Side-chain replacements in a nanobody designed against DinB

The target was the damage-inducible protein DinB from Bacteroidota.

Target sequence: MHLQNLTTRFIRYNLWANERLASWLMTVDRNILYEKTGSSFGTIDRTLQHMLSAQIYWLTLFTKGQITEFSQPIRENAVDQIIADLIISSQQLIDGLSVLNEQQLTERIKVSDSTQSRYEYILHIVNHGSYHRGQVVTMCRALGITGEIPVTDYDAYLWWIENM

Starting nanobody, numbered sequentially along the chain: EVQLVESGGGLVQPGGSLRLSCVGSGRGFRDYAVGWYRQAPGQEPEFLARIILAGIAIYADSVKGRFTISRDLAKSTVYLQMDYLKPEDTAVYYCNAENYILDAEAWGQGTQVTVSS

Co-folded model of the target and the binder:
């Protein structure tokens, strides 16, 4: 019961953080999102595509291939489509993962070369999102975007839900 | 307690156009994603379009190219422009506002759209 509450809160945070990043990115000059940088994925839009692909991978694994519809095929879509699908898949992760009970969350499963409890993979999903959101903001700064950036810290989320 | 009021429905001939409006009010309304659904008698509700917080529009395949969702944040209003209307578009159209994180949802009372000669 405590573990289910923790993982549900954390996966809801993932959606909250992605929504804040998405809203901010829609204020950025669209051309910046396609500009090449020195990052692992070359551009902001490809970094977002990687984040989406990772969420789809985990969603598929946890739901055994019962993926709901996306607005467009998950391939080399326009960045608006990638952002929309990132939000949709974040919602789907909430639906698929918040229903797991204590036994399911503590059950160890093998994924690639690792065997971990399901809840550890849930922590990974959210941590992976935070890692790449940091990269996206850094790339925007490197490309000359100034002004306020979205605050997506977990404690900002906790403050936000307490004040809603 | 977000509240939604639809308007703009009515009788229109096939091939005609209508613009529906959904005015939102209440605390936190701008944190809600707003969309449109319709329900014809004896049928299940059908998703039509949604505009997410980032401002991106999502459409059902059945209305893509004919319907356009947009918003005016200053007026707290979301619009559904419906073009090339067909008799099968006849339904009660509902505005829906949803905040997935808070598990909160609001519906309007609906507005009737009738496409008939």
């Amino acid at each position: 019961m405590h573990l289910q509450n923790l993982t549900t809160r954390f996966i809801r945070y993932n959606l909250w953080a992605n929504e804040r990043l998405a809203s901010w990115l829609m204020t950025v000059d669209r051309n910046i999102l396609y500009e090449k940088t020195g990052s692992s994925f070359g551009t902001i839009d490809r970094t977002l595509q990687h984040m989406l692909s990772a969420q789809i991978y985990w969603l598929t694994l946890f739901t055994k291939g019962q993926i709901t519809e996306f607005s467009q095929p998950i391939r080399e879509n326009a960045v608006d489509q990638i952002i929309a699908d990132l939000i949709i898949s974040s919602q789907q992760l909430i639906d698929g993962l918040s229903v797991l009970n204590e036994q399911q969350l503590t059950e160890r499963i093998k994924v690639s070369d690792s065997t971990q409890s399901r809840y550890e993979y849930i922590l990974h999903i959210v941590n992976h999102g935070s890692y790449h959101r940091g990269q996206v903001v850094t790339m925007c700064r490197a490309l000359g975007i100034t002004g306020e950036i979205p605050v997506t810290d977990y404690d900002a989320y906790l403050w936000w839900i307490e004040n809603m | 307690e977000v509240q939604l009021v639809e308007s703009g429905g009515g009788l229109v001939q096939p091939g005609g156009s209508l613009r529906l409006s959904c005015v939102g009010s209440g605390r936190g309304f701008r944190d809600y994603a707003v969309g449109w659904y319709r329900q014809a008698p004896g049928q299940e509700p059908e998703f039509l379009a949604r505009i997410i917080l980032a401002g991106i529009a999502i459409y059902a395949d059945s209305v893509k190219g004919r319907f356009t969702i947009s918003r005016d944040l200053a007026k707290s209003t979301v619009y559904l422009q419906m073009d090339y209307l067909k008799p099968e578009d006849t339904a009660v159209y509902y505005c829906n506002a949803e905040n997935y994180i808070l598990d909160a949802e609001a519906w309007g009372q609906g507005t009737q759209v009738t496409v008939s000669s």

All structures and binding outcomes described here came from computational prediction, and none was measured.

The first design, I101M in the nanobody's CDR3, was predicted to impair binding relative to the starting sequence, which served as the baseline. Ile101 had rested against Leu15, Trp16 and Trp160 of the target, whereas the methionine variant could not be placed reliably. This hydrophobic patch may have suited a compact, branched side chain better than a flexible one.

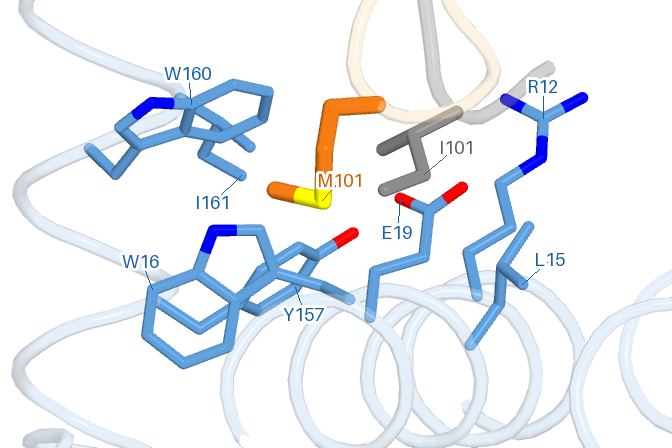
I101M laid onto the earlier design's pose, with the old side chain in gray, the new one in orange and target residues, including Leu15, Trp16 and Trp160, in blue. In every panel, a dashed line is a polar contact in that particular model; the discussion ignores those that don't recur across predictions.

With I56L in CDR2, the modelled interaction became weaker. Ile56 had sat among target residues Met26, Asp80, Ile83 and Ala84, and no dependable binding geometry emerged with leucine. Because the two residues match in size and differ in branching, shape probably mattered in this background.

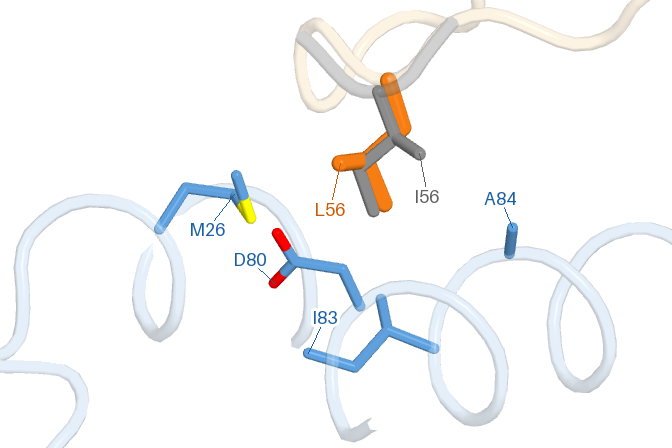
I56L beside target residues Met26, Asp80, Ile83 and Ala84.

The CDR1 replacement R27L was predicted to be harmful. Arg27 had only grazed the target's Asn163, yet the leucine variant had no well-defined placement. Leucine cannot form side-chain hydrogen bonds as arginine can, but so faint a contact did not clearly explain the loss.

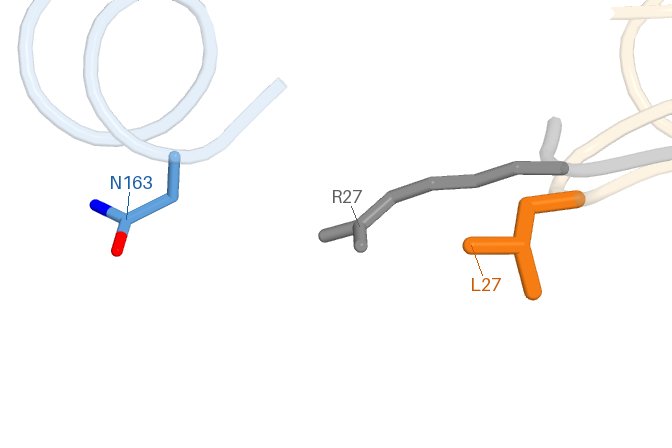
R27L laid onto the earlier design's pose, near target Asn163.

Y100G in CDR3 weakened the modelled interaction. Tyr100 had lain against Leu15, Gln91, Ile94 and Asp95 of DinB and formed a hydrogen bond with Asp95. Glycine removed the whole side chain and may have loosened the loop, either of which could explain why the complex became uncertain.

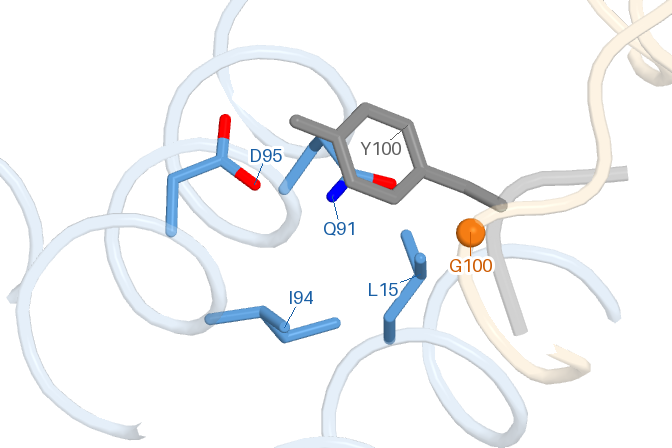
Y100G with target residues Leu15, Gln91, Ile94 and Asp95.

A54I in CDR2 was predicted to impair binding. The methyl group of Ala54 had met the target's Ala22 on a helix, and the isoleucine variant found no convincing fit. Such a close approach between small residues probably left little room for a branched side chain.

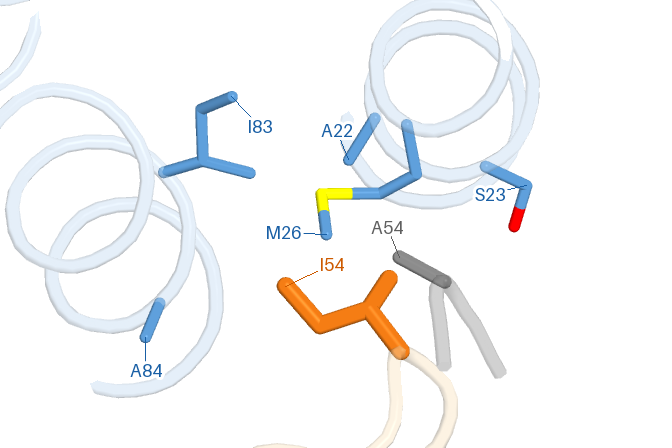
A54I among target residues Ala22, Ser23, Met26, Ile83 and Ala84.

I56V also made the modelled interaction weaker. Valine kept the branching of isoleucine but was a carbon shorter, and the nanobody's position became unclear. It may have underfilled the site formed by target Met26, Asp80, Ile83 and Ala84.

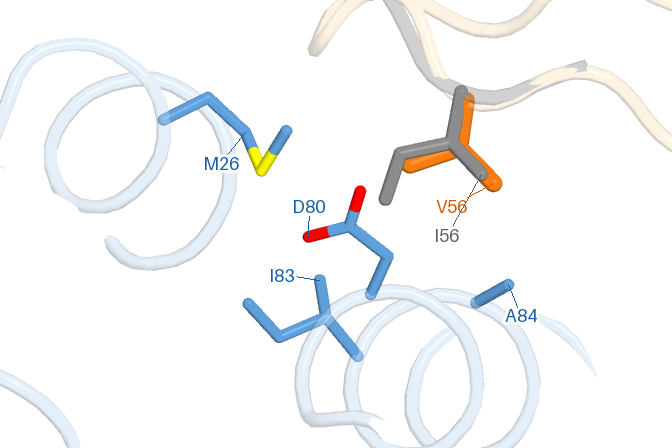
I56V laid onto the earlier design's pose, beside target Met26, Asp80, Ile83 and Ala84.

Y100N was predicted to be harmful, so the starting sequence remained the baseline. No trustworthy arrangement of the complex was obtained. Although asparagine can donate hydrogen bonds, it was perhaps too short to reach the target's Asp95 and lie along Gln91 as tyrosine had.

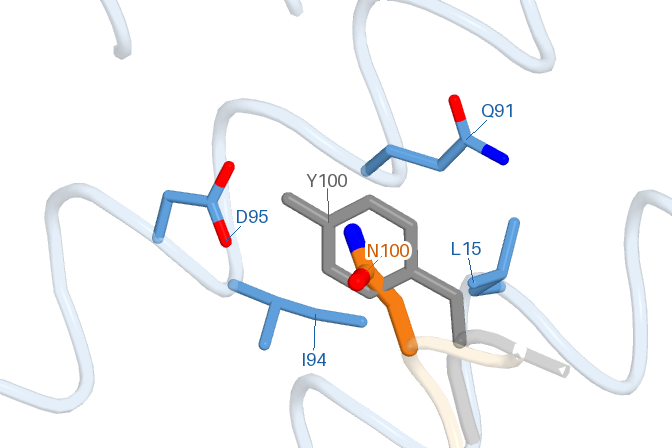
Y100N near target residues Leu15, Gln91, Ile94 and Asp95.

D31E in CDR1 was predicted to improve binding greatly. Asp31 had scarcely reached Trp160 and Met164 of the target, whereas Glu31 settled against both. With the charge unchanged, the gain probably came from the extra methylene group, which gave more reach and more nonpolar surface. This design became the baseline.

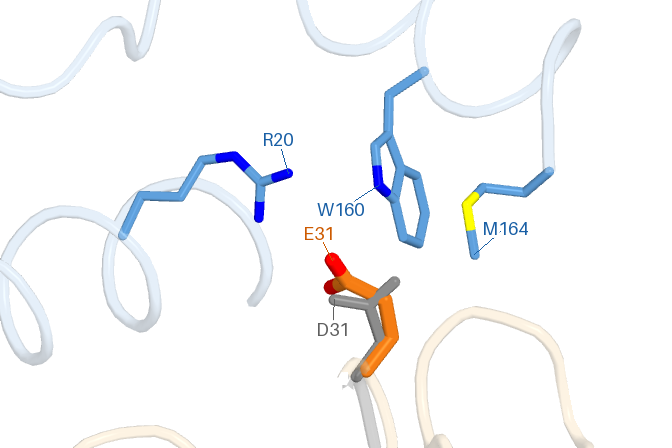
D31E with target residues Arg20, Trp160 and Met164.

L53V/Y100V, spanning CDR2 and CDR3, made the modelled interaction much weaker and was not retained. Leu53 had brushed the target's Glu19 and Ser23, while Val53 made closer contact with Glu19. Val100 preserved the contacts that Tyr100 made with target Leu15 and Gln91 in this baseline, but lost the hydrogen bond to Asp95. That loss was a plausible cause, although the effects of the two replacements could not be separated.

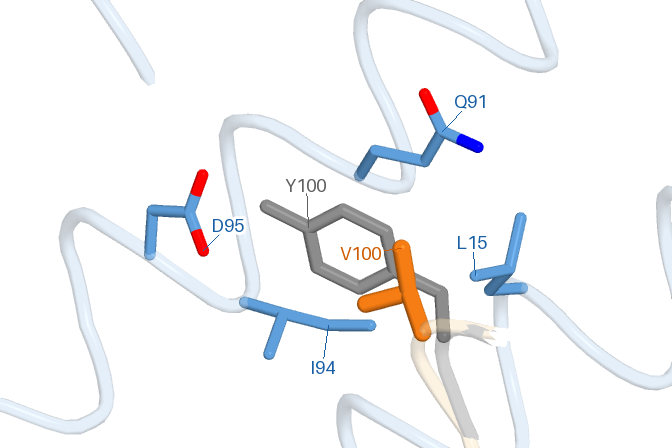
Y100V beside target residues Leu15, Gln91, Ile94 and Asp95.

I56L, repeated on the Glu31 baseline, was predicted to impair binding. This time leucine occupied the site and touched the same target residues as isoleucine: Met26, Asp80, Ile83 and Ala84. The contacts therefore did not explain the difference, and isoleucine was kept.

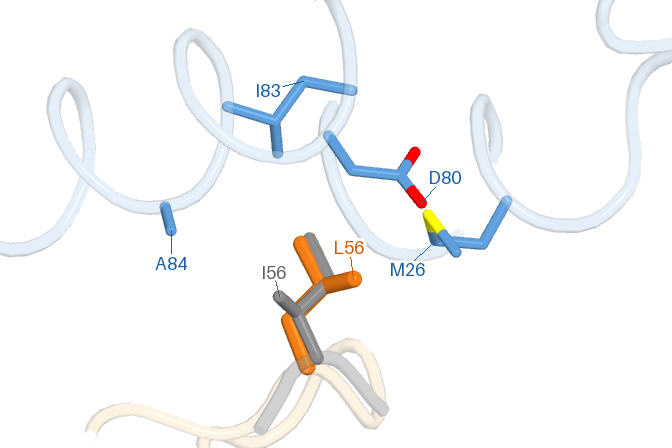
I56L among target residues Met26, Asp80, Ile83 and Ala84.

A33P in CDR1 was predicted to be very harmful on this baseline. Ala33 had made no consistent contact with DinB, and the proline variant could not be positioned with confidence. Proline restricts the backbone, so the effect may have arisen through the shape of the loop in this particular sequence.

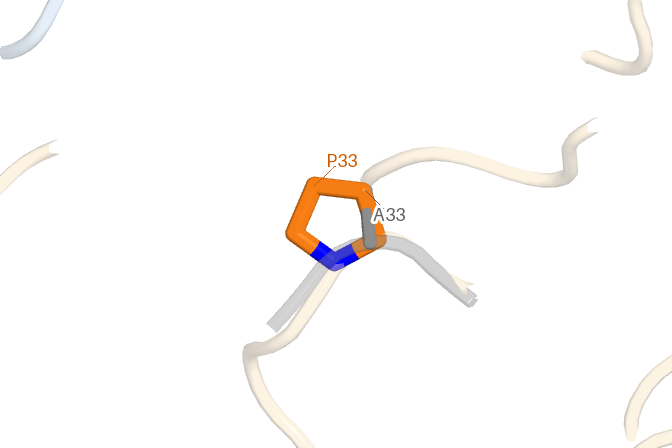
A33P laid onto the earlier design's pose, with no target residue close enough to be drawn.

With E31A, the modelled interaction became far weaker. Alanine removed most of the side chain that had rested on target Trp160 and Met164, along with its charge, and the binding geometry became uncertain. Together with the comparison to aspartate, this suggested that position 31 depended on reach.

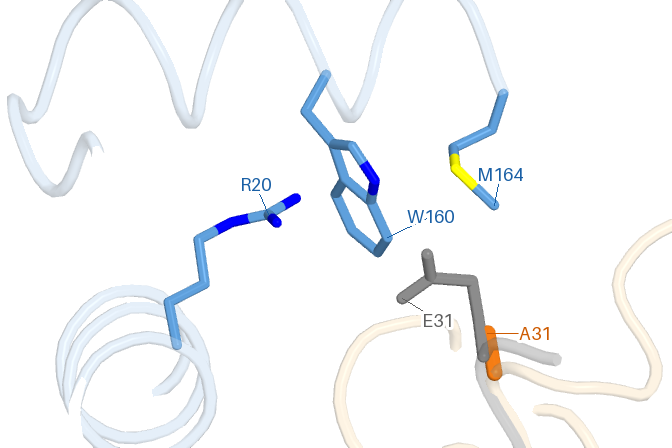
E31A near target residues Arg20, Trp160 and Met164.

L102R in CDR3 was predicted to impair binding severely. Leu102 had also covered the target's Trp160 and Met164, and no reliable complex was found with arginine. A long, charged side chain was probably a poor match for this nonpolar surface. The baseline still carried only D31E.

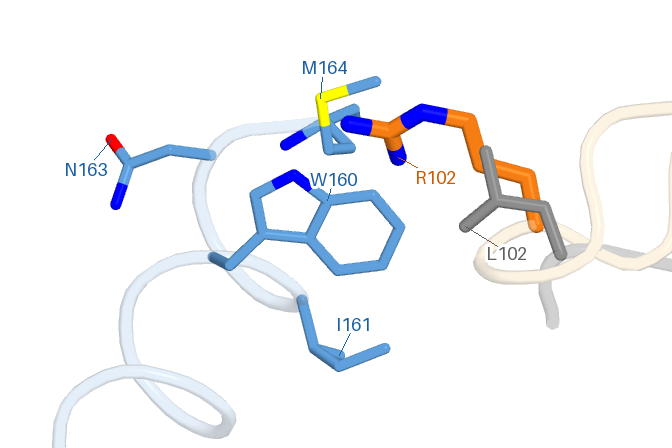
L102R laid onto the earlier design's pose, with target Trp160, Ile161, Asn163 and Met164.

G28N/Y100K, in CDR1 and CDR3, strengthened the modelled interaction, and both replacements entered the baseline. Asn28 rested against the target's Met164, which Gly28 had only skimmed. Lys100 gave up tyrosine's contact with target Leu15, but lay along Gln91 and Asp95 and formed a salt bridge with Asp95 in place of the hydrogen bond. A long chain with a positive tip plausibly suited this acidic site, though neither replacement was tested alone and either could have supplied the gain.

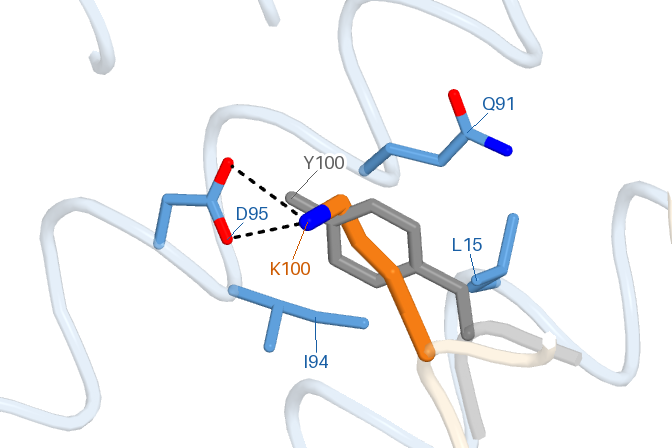
Y100K with target residues Leu15, Gln91, Ile94 and Asp95.

On the updated baseline, I56L was predicted to be harmless, with essentially no change in binding. Ile56 here contacted target Met26, Ile83 and Ala84, and leucine kept these while also reaching Asp80. Better anchoring elsewhere may have made the altered shape tolerable, but leucine offered no advantage and was not carried forward.

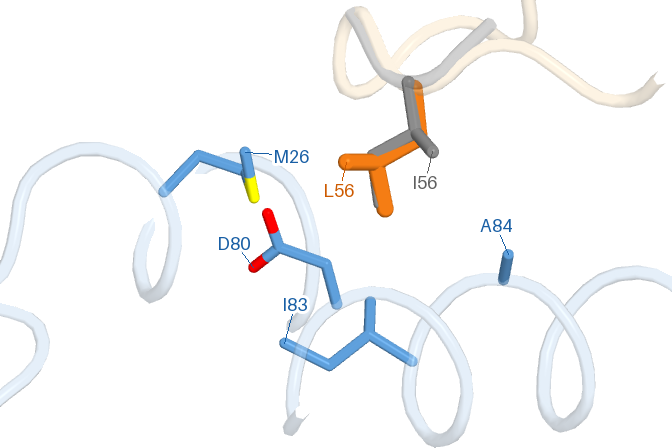
I56L near target residues Met26, Asp80, Ile83 and Ala84.

A33P, now combined with Asn28, Glu31 and Lys100, was predicted to be helpful and joined the baseline. Where alanine had lacked a lasting contact, Pro33 lightly touched Glu19 and Gln91 of the target. These marginal contacts hardly accounted for the reversal of the earlier result. Proline may have stabilized a loop shape that became favorable only once G28N/Y100K was present.

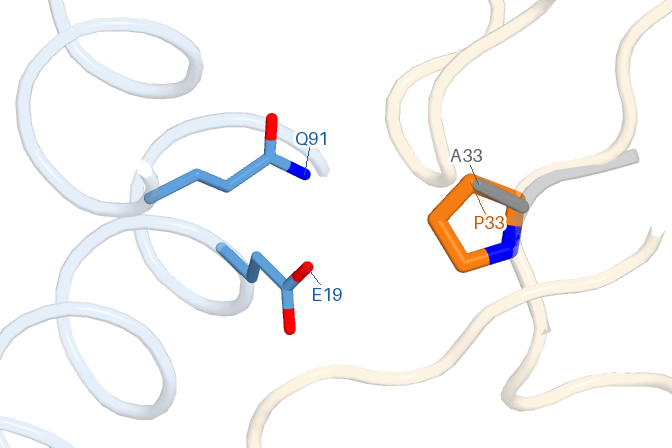
A33P beside target residues Glu19 and Gln91.

P33R made the modelled interaction much weaker, and proline was retained. Arg33 exchanged the light contacts with target Glu19 and Gln91 for a salt bridge with Glu19. Its bulk, or the loss of proline's backbone restraint, may have cost more than the charge pairing returned.

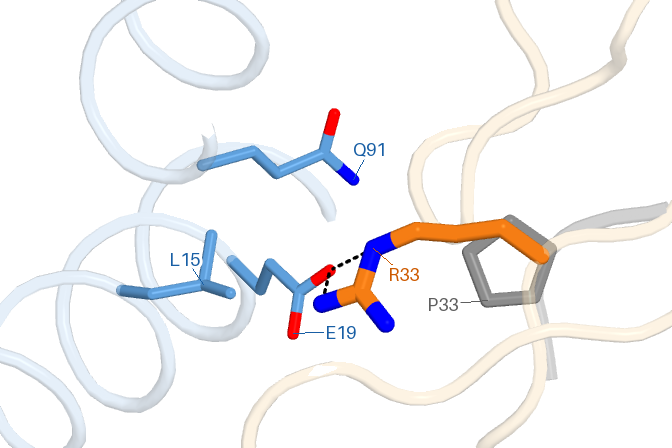
P33R with target residues Leu15, Glu19 and Gln91.

The best design overall carried G28N/D31E/A33P/Y100K. It was predicted to bind far better than the starting nanobody, although its interface was modelled with only moderate confidence.

Final nanobody: EVQLVESGGGLVQPGGSLRLSCVGSGRNFREYPVGWYRQAPGQEPEFLARIILAGIAIYADSVKGRFTISRDLAKSTVYLQMDYLKPEDTAVYYCNAENKILDAEAWGQGTQVTVSS

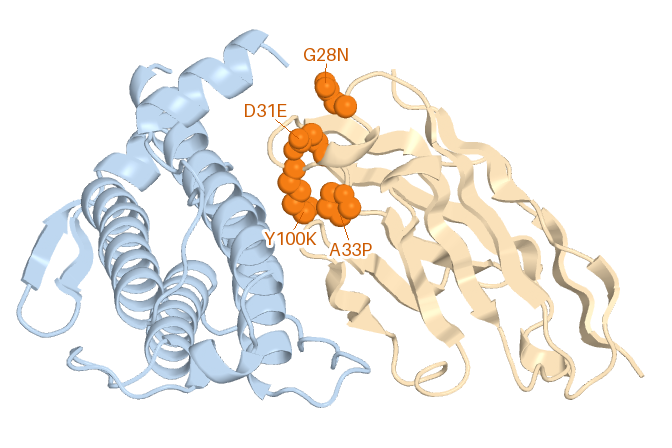
The whole final complex, with DinB in pale blue, the nanobody in pale orange and the side chains changed by G28N/D31E/A33P/Y100K as orange spheres.

Taken together, the predictions favored a binder that covered the helices of DinB with closely fitted hydrophobic side chains. In CDR3, Ile101 met target Leu15, Trp16, Tyr157 and Trp160, while Leu102 covered Trp160 and Met164. In CDR2, the small Ala54 suited the approach to target Ala22, and Ile56 fitted among Met26, Asp80, Ile83 and Ala84, where leucine was at best equivalent. The nanobody's Ile52, Ile58 and Tyr59 extended this surface toward target Ile87, Ile88 and Ile74, respectively, but were never varied.

Around these contacts, the predictions favored long side chains able to reach polar partners. Glutamate at position 31 gave the largest gain from a single replacement, and in the final model it paired with the target's Arg20 while resting on Trp160. Position 100 did best with a residue that reached target Asp95, either tyrosine or, in the company of Asn28, lysine. Arg27, which in the final model formed a hydrogen bond to the backbone of target Asn163, was preferred to leucine, and proline at position 33 helped only after G28N/Y100K. The replacements to avoid, according to the predictions, were shorter side chains at nanobody positions 31, 56 and 100, bulky ones at 33 and 54, methionine at 101 and a positive charge at 102.